Mutating a nanobody against a bacterial integron gene cassette protein

The target is an integron gene cassette protein from bacteria: MRNLYTKSLEADIRQACNAAGASEPERNRDGILETTLADGETTVVIVPDEALRLVFKQDGKVTGTAALTGHMASPVMIALLLENANI

The starting nanobody, numbered sequentially along its chain: QVQLQQSGGGLVQAGGSLRLSCAASGRSSSSRAIGWFRQAPGKEREFVGGITGRTRFTTYADSVRGRFTISRDDAKATVYLQMNSLKPEDTAVYYCATADPTPSGGFFRLELIWGQGTQVTVSS

This is the structural model for those sequences.
Amino acid sequence: MRNLYTKSLEADIRQACNAAGASEPERNRDGILETTLADGETTVVIVPDEALRLVFKQDGKVTGTAALTGHMASPVMIALLLENANI
Amino acid sequence: QVQLQQSGGGLVQAGGSLRLSCAASGRSSSSRAIGWFRQAPGKEREFVGGITGRTRFTTYADSVRGRFTISRDDAKATVYLQMNSLKPEDTAVYYCATADPTPSGGFFRLELIWGQGTQVTVSS
Repeated sequence: MRNLYTKSLEADIRQACNAAGASEPERNRDGILETTLADGETTVVIVPDEALRLVFKQDGKVTGTAALTGHMASPVMIALLLENANI
Repeated sequence: QVQLQQSGGGLVQAGGSLRLSCAASGRSSSSRAIGWFRQAPGKEREFVGGITGRTRFTTYADSVRGRFTISRDDAKATVYLQMNSLKPEDTAVYYCATADPTPSGGFFRLELIWGQGTQVTVSS
């Protein structure tokens, strides 16, 4: 089974989640990292693609999205999206 | 909804220092994560550094690490970029940015909100 994340990208995602006060990300059945935001109600699916895509869900329903181009996907920019989703 | 107002900048000799400011106003302005970017003529906009709102975690591009420092004053809803040991290659228009949710078809899309840009020119 192929890892969907480079080692550096996965480390950046984990650092961003910690910086945003989100839970430690865990892989789902498809090998995709998921985290829960500090509100305890929003899960975020973090999809590696040519752009890094975030899909926000509450109660199993998509509530929002975000994307970063690869050169903008630093830990602080990922954390920025995680922090600002519920403002 | 949220607006970013930049200040600072200008002309400085190599080795000098400048401090840029990025003041947020509008909805939920006081504890926002802020990123700094710069764009030199003929080049793509590049990440410089940023700071989170919640934990005040900072990250810097390798080209500025050790010379630039980001801090924040939540009472003024302002983030600062302190630039020391400036070099001619730091010459660029500097932008601060944040993200804000925008309604889209029954859900939101986070979009980047940019400040107006501040010219920094470093002469040799």

All structures and binding outcomes here are computational predictions, and none has been measured.

The first mutant is S31I/F108L. Nanobody S31 grazes target E83, while F108 in CDR3 packs against target F56, T63, G64 and A85. The result is a large predicted loss. I31 finds no stable contact, and L108 keeps its backbone hydrogen bonds to target T63 and T65 but packs only on A85. Leucine probably covers this strand surface less well than a ring.

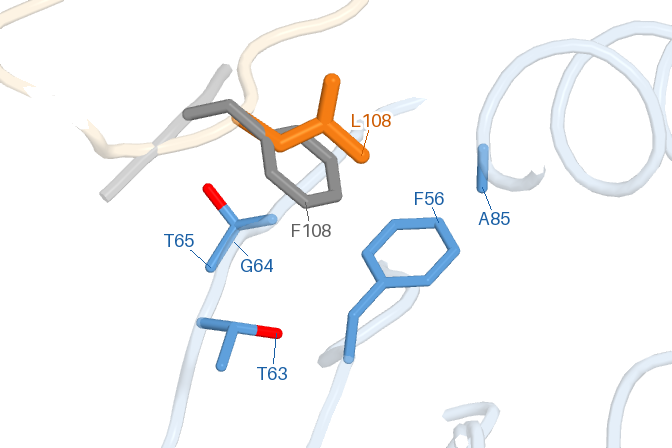
F108L near target F56, T63 and A85, with the old side chain gray, the new one orange and target residues blue. Only one of the repeated predictions is pictured each time, with dashes for its possible hydrogen bonds; only those that persist from model to model count as bonds in the text.

In G35V/P101Q/F108L, F108 is replaced again, along with CDR1's G35, which skims target M77 and L80, and CDR3's P101, which skims N84, A85 and I87. This scores below the parent. V35 packs on target V76, M77 and L80, and Q101 hydrogen-bonds to the I87 backbone, but those additions apparently cannot offset the missing ring and reduced packing by nanobody F47 and F57.

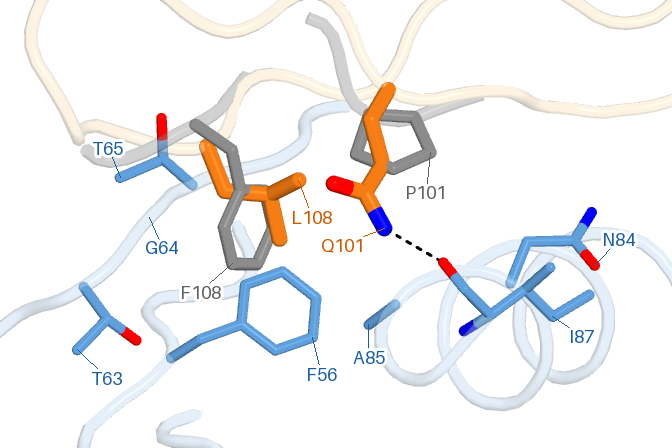
F108L and P101Q with target F56, T63, A85 and I87.

Next comes T55H/A99L/F107Y. T55 in CDR2 hydrogen-bonds to the backbone of target A19, and in CDR3, A99 contacts L80 and N84 while F107 lies on T63 and G64. The mutant is predicted to be very harmful. H55 loses the hydrogen bond, Y107 keeps the same partners, and L99 adds target M77 and L81. The lost bond or crowding at 99 could be responsible.

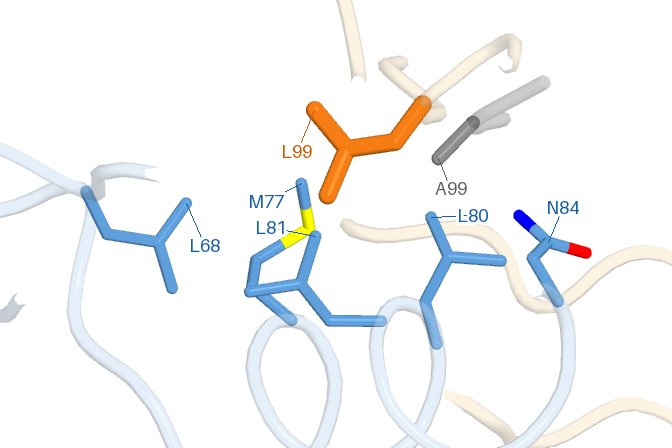
A99L among target M77, L80, L81 and N84.

G35A/T55D/L110R revisits G35 and T55 and replaces CDR3's L110, which nestles among target F56, A66, L81, N84 and A85. It is expected to reduce affinity. A35 adds little, D55 loses the A19 hydrogen bond, and R110 bonds to the target's L81 backbone but gives up F56, N84 and A85. A charge likely suits this mostly nonpolar pocket poorly.

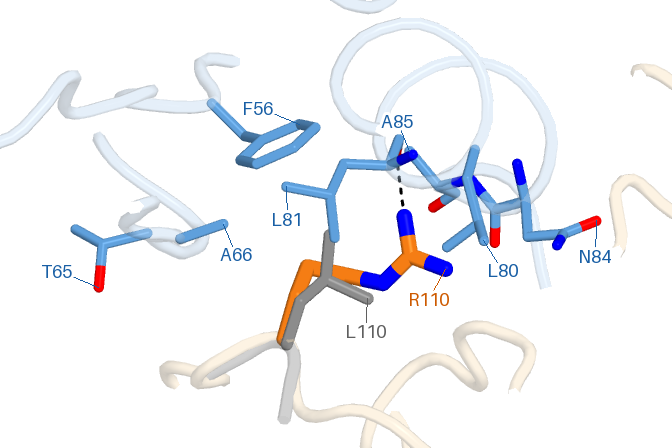
L110R with target F56, A66, L81 and A85.

R32D/T55F/T98L changes CDR1's R32, which rests on target I87, T55 with its bond to A19, and CDR3's T98, which hydrogen-bonds to N84. It scores far below the parent. None of the replacements retains those contacts. Since phenylalanine and leucine have no side-chain hydrogen-bonding groups, losing the two threonine hydroxyls is a plausible part of the cost.

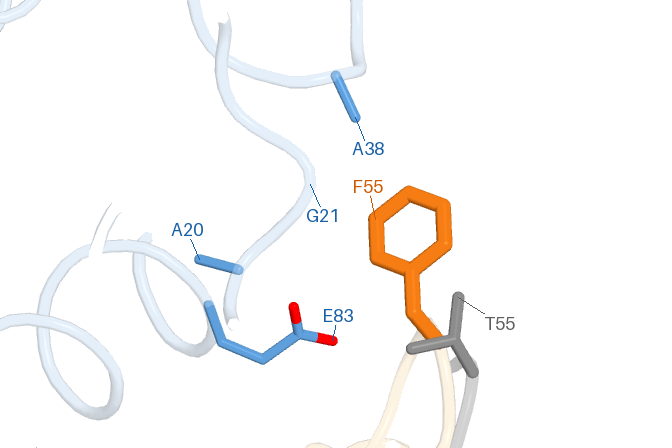
T55F near target A20 and E83, with the old binder laid onto the new pose.

With R27T/A33Y/R54V, the affected contacts are CDR1's R27 on target I87, A33 on L80, and the backbone bond from CDR2's R54 to E83. The predicted loss is large. No reliable binding arrangement emerges, so contacts cannot explain it, though tyrosine may simply be too big for position 33.

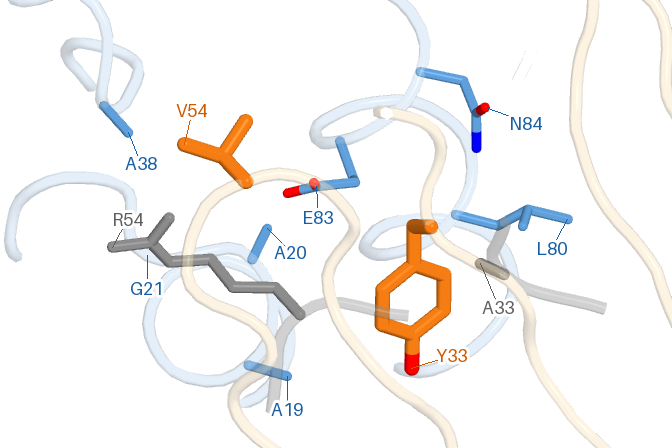
A33Y and R54V near target A19, L80 and E83.

R32E/R109T/L112M replaces R32, on target I87, and two CDR3 residues at the margins: R109 near T65, and L112 near M72 and M77. It is inferior by the score. T109 now packs on target T65 and M112 on M77, but E32 leaves I87, as aspartate did. That may outweigh the added packing.

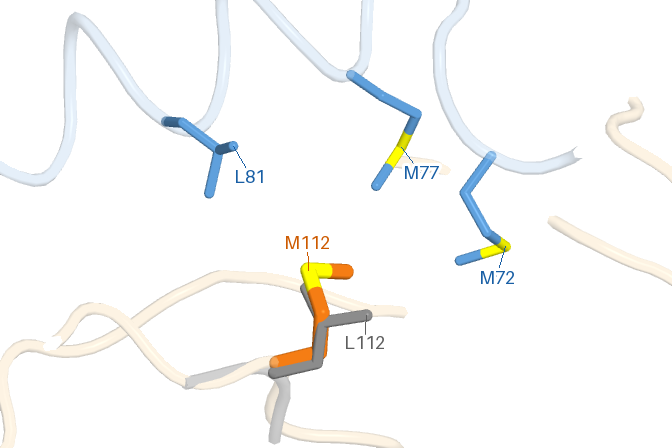
L112M beside target M72, M77 and L81.

R27K/L110N/L112I alters R27's hold on target I87, L110 in its pocket, and the loosely placed L112. It is expected to reduce affinity sharply. K27 makes no lasting contact, while I112 reaches target L68, M77 and L81. N110, like arginine, bonds to the L81 backbone but abandons F56, N84 and A85, again suggesting that a polar bond is a poor trade for leucine's packing.

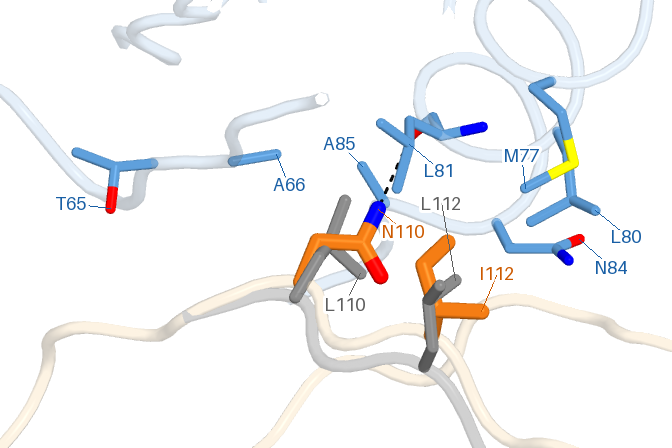
L110N and L112I with target A66, M77, L81 and A85.

In I34M/G35D/F107K, CDR1's I34 and G35 start out just brushing target L80, and F107 lies on T63 and G64. This is a large predicted loss. The nanobody shifts, D35 hydrogen-bonds to target S74, and M34 and K107 make only glancing contact. Aspartate beside the nonpolar target M77 may be driving the shift.

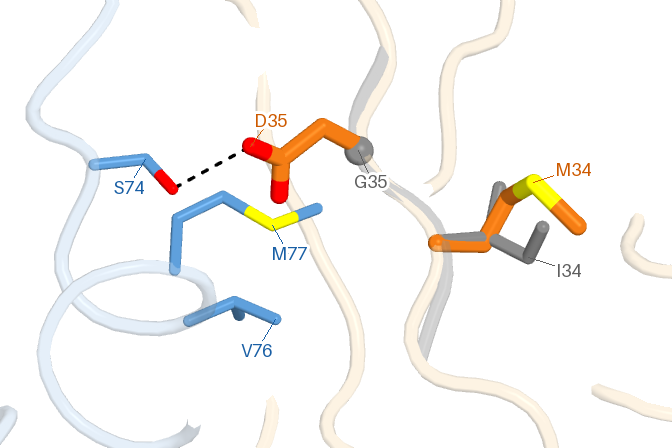
G35D and I34M near target S74, V76 and M77, with the old binder laid onto the new pose.

G53I/F107K pairs the same lysine with a change at CDR2's G53, whose backbone bonds to target E83. It is predicted to be harmless, and the parent stays. I53 keeps the bond and adds packing on E83, while K107 lies along target V62 and T63. Lysine at 107 is thus unlikely to explain the previous loss alone.

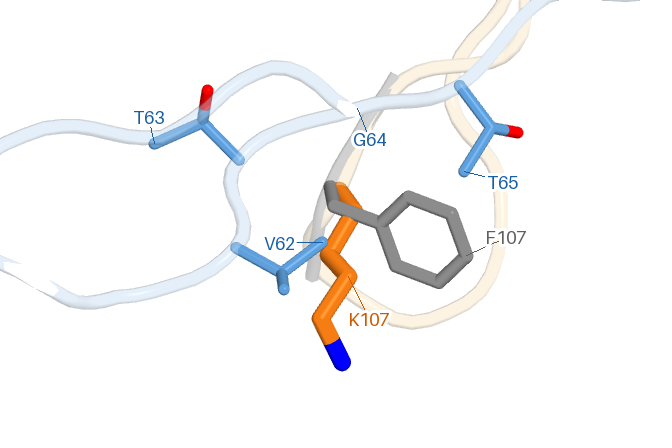
F107K along target V62, T63 and G64.

P101K/F107Y replaces P101, loosely near target A85, and F107, on T63 and G64. It brings a predicted gain and becomes the parent. K101 packs on target A85 and bonds to its backbone, and Y107 extends to T65. Lysine's amine suits an exposed carbonyl at a helix end, though the two contributions cannot be separated.

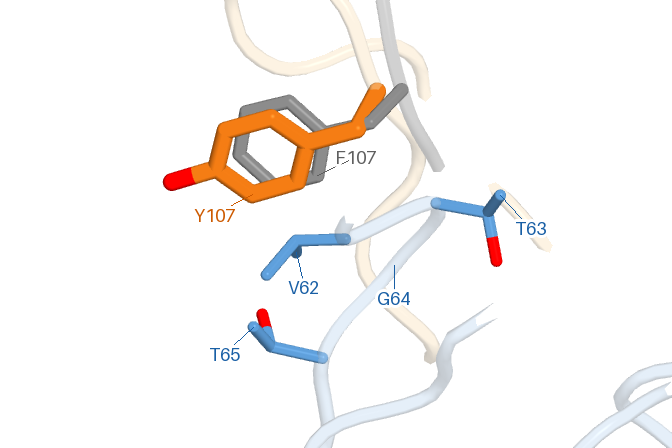
F107Y over target T63, G64 and T65.

From this parent comes R32L/K101R/L112A, where R32 touches target I87, K101 holds A85 and L112 now packs on M77. The mutant is far inferior by the score. L32 still contacts I87, but R101 loses the A85 bond and A112 loses its contact. Alanine is probably too short to reach the target's nonpolar patch.

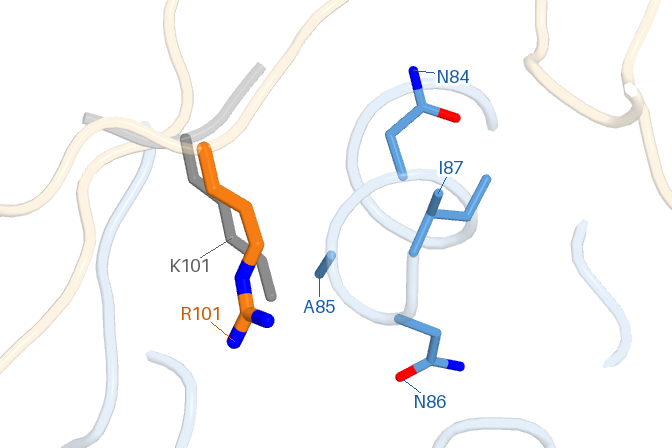
K101R near target N84, A85 and I87.

S28G/G53A/L112F changes CDR1's S28, against target I87, G53, bonded to E83, and L112, on M77. It scores above the parent and is carried forward. G28 largely lets go of I87, A53 preserves the backbone bond, and F112 spreads across target L68, M72, M77 and L81. A ring filling this hydrophobic patch is the likeliest explanation, although it is not tested alone.

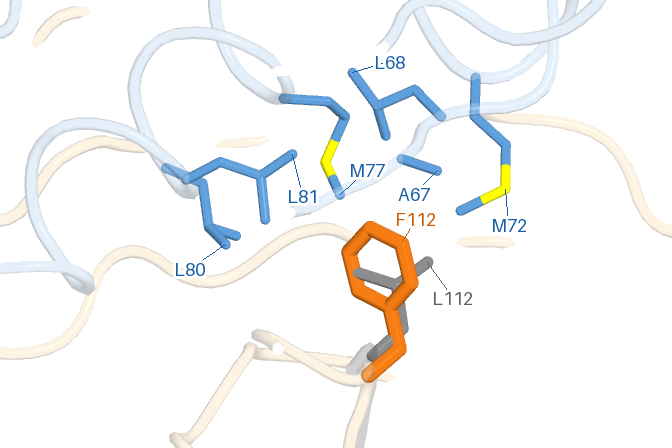
L112F among target L68, M72, M77 and L81.

R32N/K101L/F108S replaces the side chains on target I87, A85 and the F56 surface, respectively. It is predicted to be strongly harmful. N32 leaves I87, L101 exchanges the A85 bond for packing on I87, and S108 retains only a backbone bond to T65. Serine presumably leaves the strand surface uncovered.

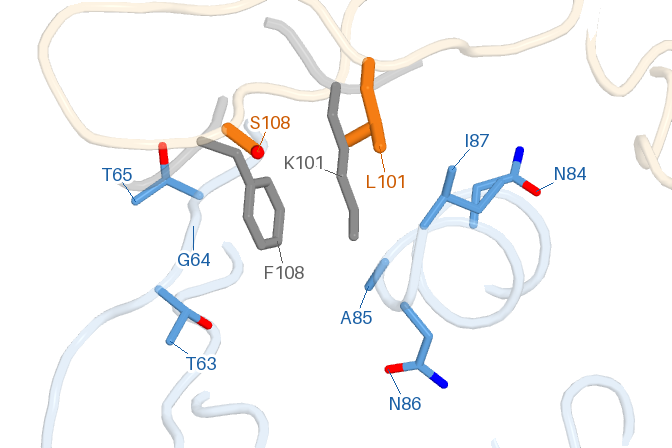
F108S and K101L with target T63, T65, A85 and I87.

T55N/F108Y involves T55's bond to target A19 and F108's packing on F56, T63 and G64. It scores level with the parent, which is retained. Both replacements preserve those contacts, suggesting that another small, neutral hydrogen-bond donor serves at 55 and either ring at 108.

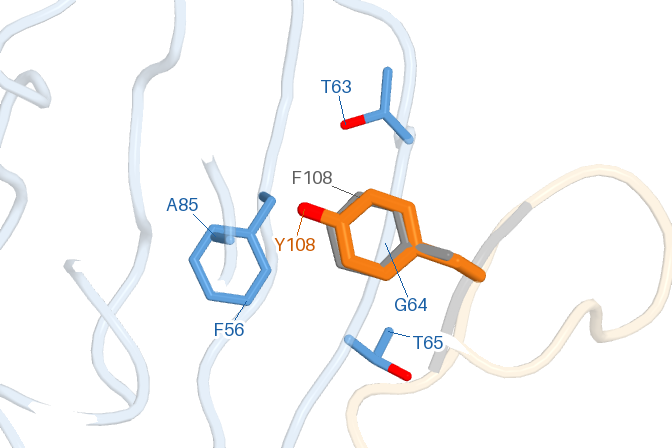
F108Y against target F56, T63 and G64.

G28N/R32Y/F108Y repeats that ring swap and changes G28, barely reaching target I87, and R32, resting on it. It is expected to enhance affinity and takes over as parent. N28, Y32 and nanobody S31 all pack around target I87, and nanobody A33 gains a backbone bond to N84. Y108 keeps the same contacts, so the CDR1 changes are the more likely source.

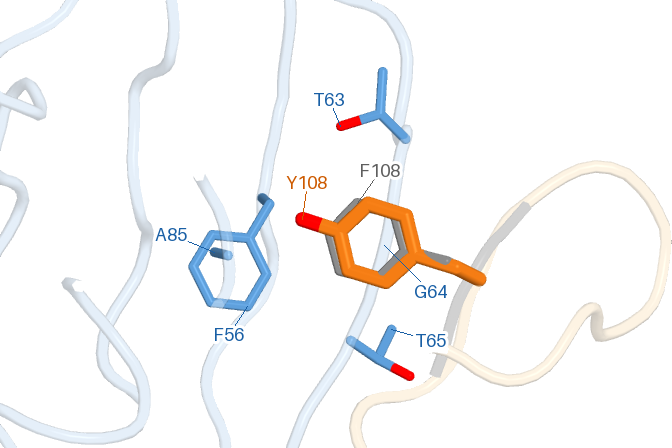
F108Y beside target F56, G64 and T65.

T59Y/K101R/Y108F changes CDR2's T59, on target V76, K101, now bonded to the A85 and I87 backbones, and Y108, on the F56 surface. The prediction is essentially unchanged, so the parent stands. Y59 adds target S74 and P75, F108 adds A85, and R101 keeps only the A85 bond. Gains and losses may cancel, and arginine at 101 appears tolerable here.

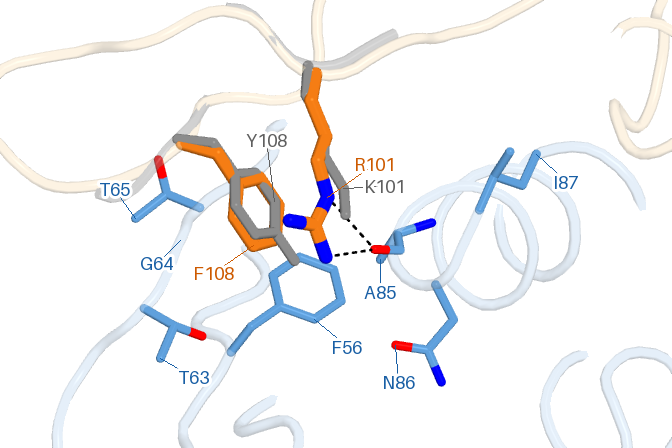
Y108F and K101R with target F56, T63, A85 and I87.

T59L/T98I replaces T59, on target V76, and T98, hydrogen-bonded to N84. It scores far below the parent. L59 adds target Q15, A19 and P75, but I98 loses the bond, and framework residues F37 and F47 lose target M72 and M77, respectively. With a larger residue tolerated at 59 just before, the missing hydroxyl at 98 is the stronger suspect.

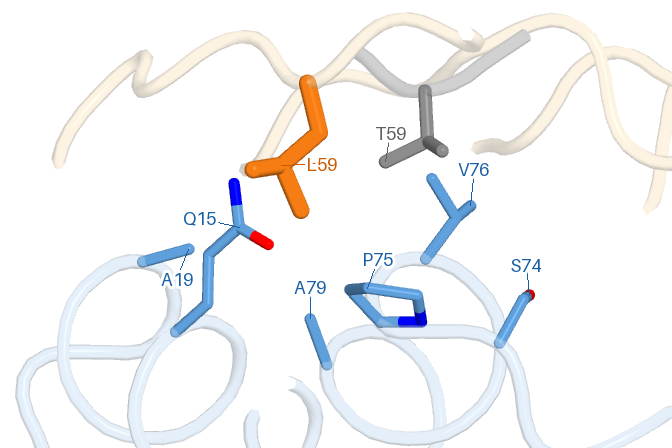
T59L near target Q15, A19, P75 and V76.

The best design overall is the G28N/R32Y/F108Y mutant. It scores far above the start, from which it differs by S28N/R32Y/G53A/P101K/F107Y/F108Y/L112F, and its interface is confidently predicted.

Its sequence is: QVQLQQSGGGLVQAGGSLRLSCAASGRNSSSYAIGWFRQAPGKEREFVGGITARTRFTTYADSVRGRFTISRDDAKATVYLQMNSLKPEDTAVYYCATADKTPSGGYYRLEFIWGQGTQVTVSS

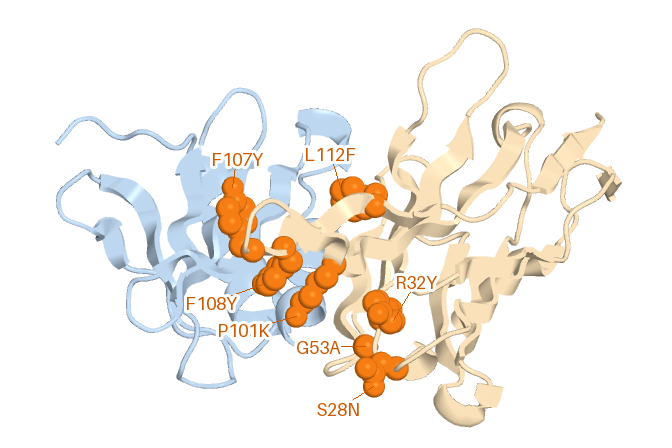
The final complex, with the target pale blue, the nanobody pale orange and side chains that differ from the start as orange spheres.

For this target, the predictions favor a CDR3 that pairs its backbone with target T63 and T65, with an aromatic at 108 and leucine at 110 packing against target F56. Position 107 is more forgiving, with tyrosine in the best design. They also favor phenylalanine at 112 on target L68, M72 and M77, alongside framework F37, F47 and W114, with CDR2's F57 covering the neighboring helices.

The favored polar contacts are T98 to target N84, threonine or asparagine at 55 to the A19 backbone, and lysine at 101 to the A85 and I87 backbones. Around target I87, they favor asparagine at 28 together with tyrosine at 32.

The predictions argue against nonaromatic residues at 108, polar ones at 110, nonpolar ones at 98, acids or asparagine at 32, alanine at 112, and added bulk at 33, 35 or 99. These warnings all come from combined mutations, so each is an inference. Extra contacts at one position often fail to give a predicted gain when an established contact is lost elsewhere.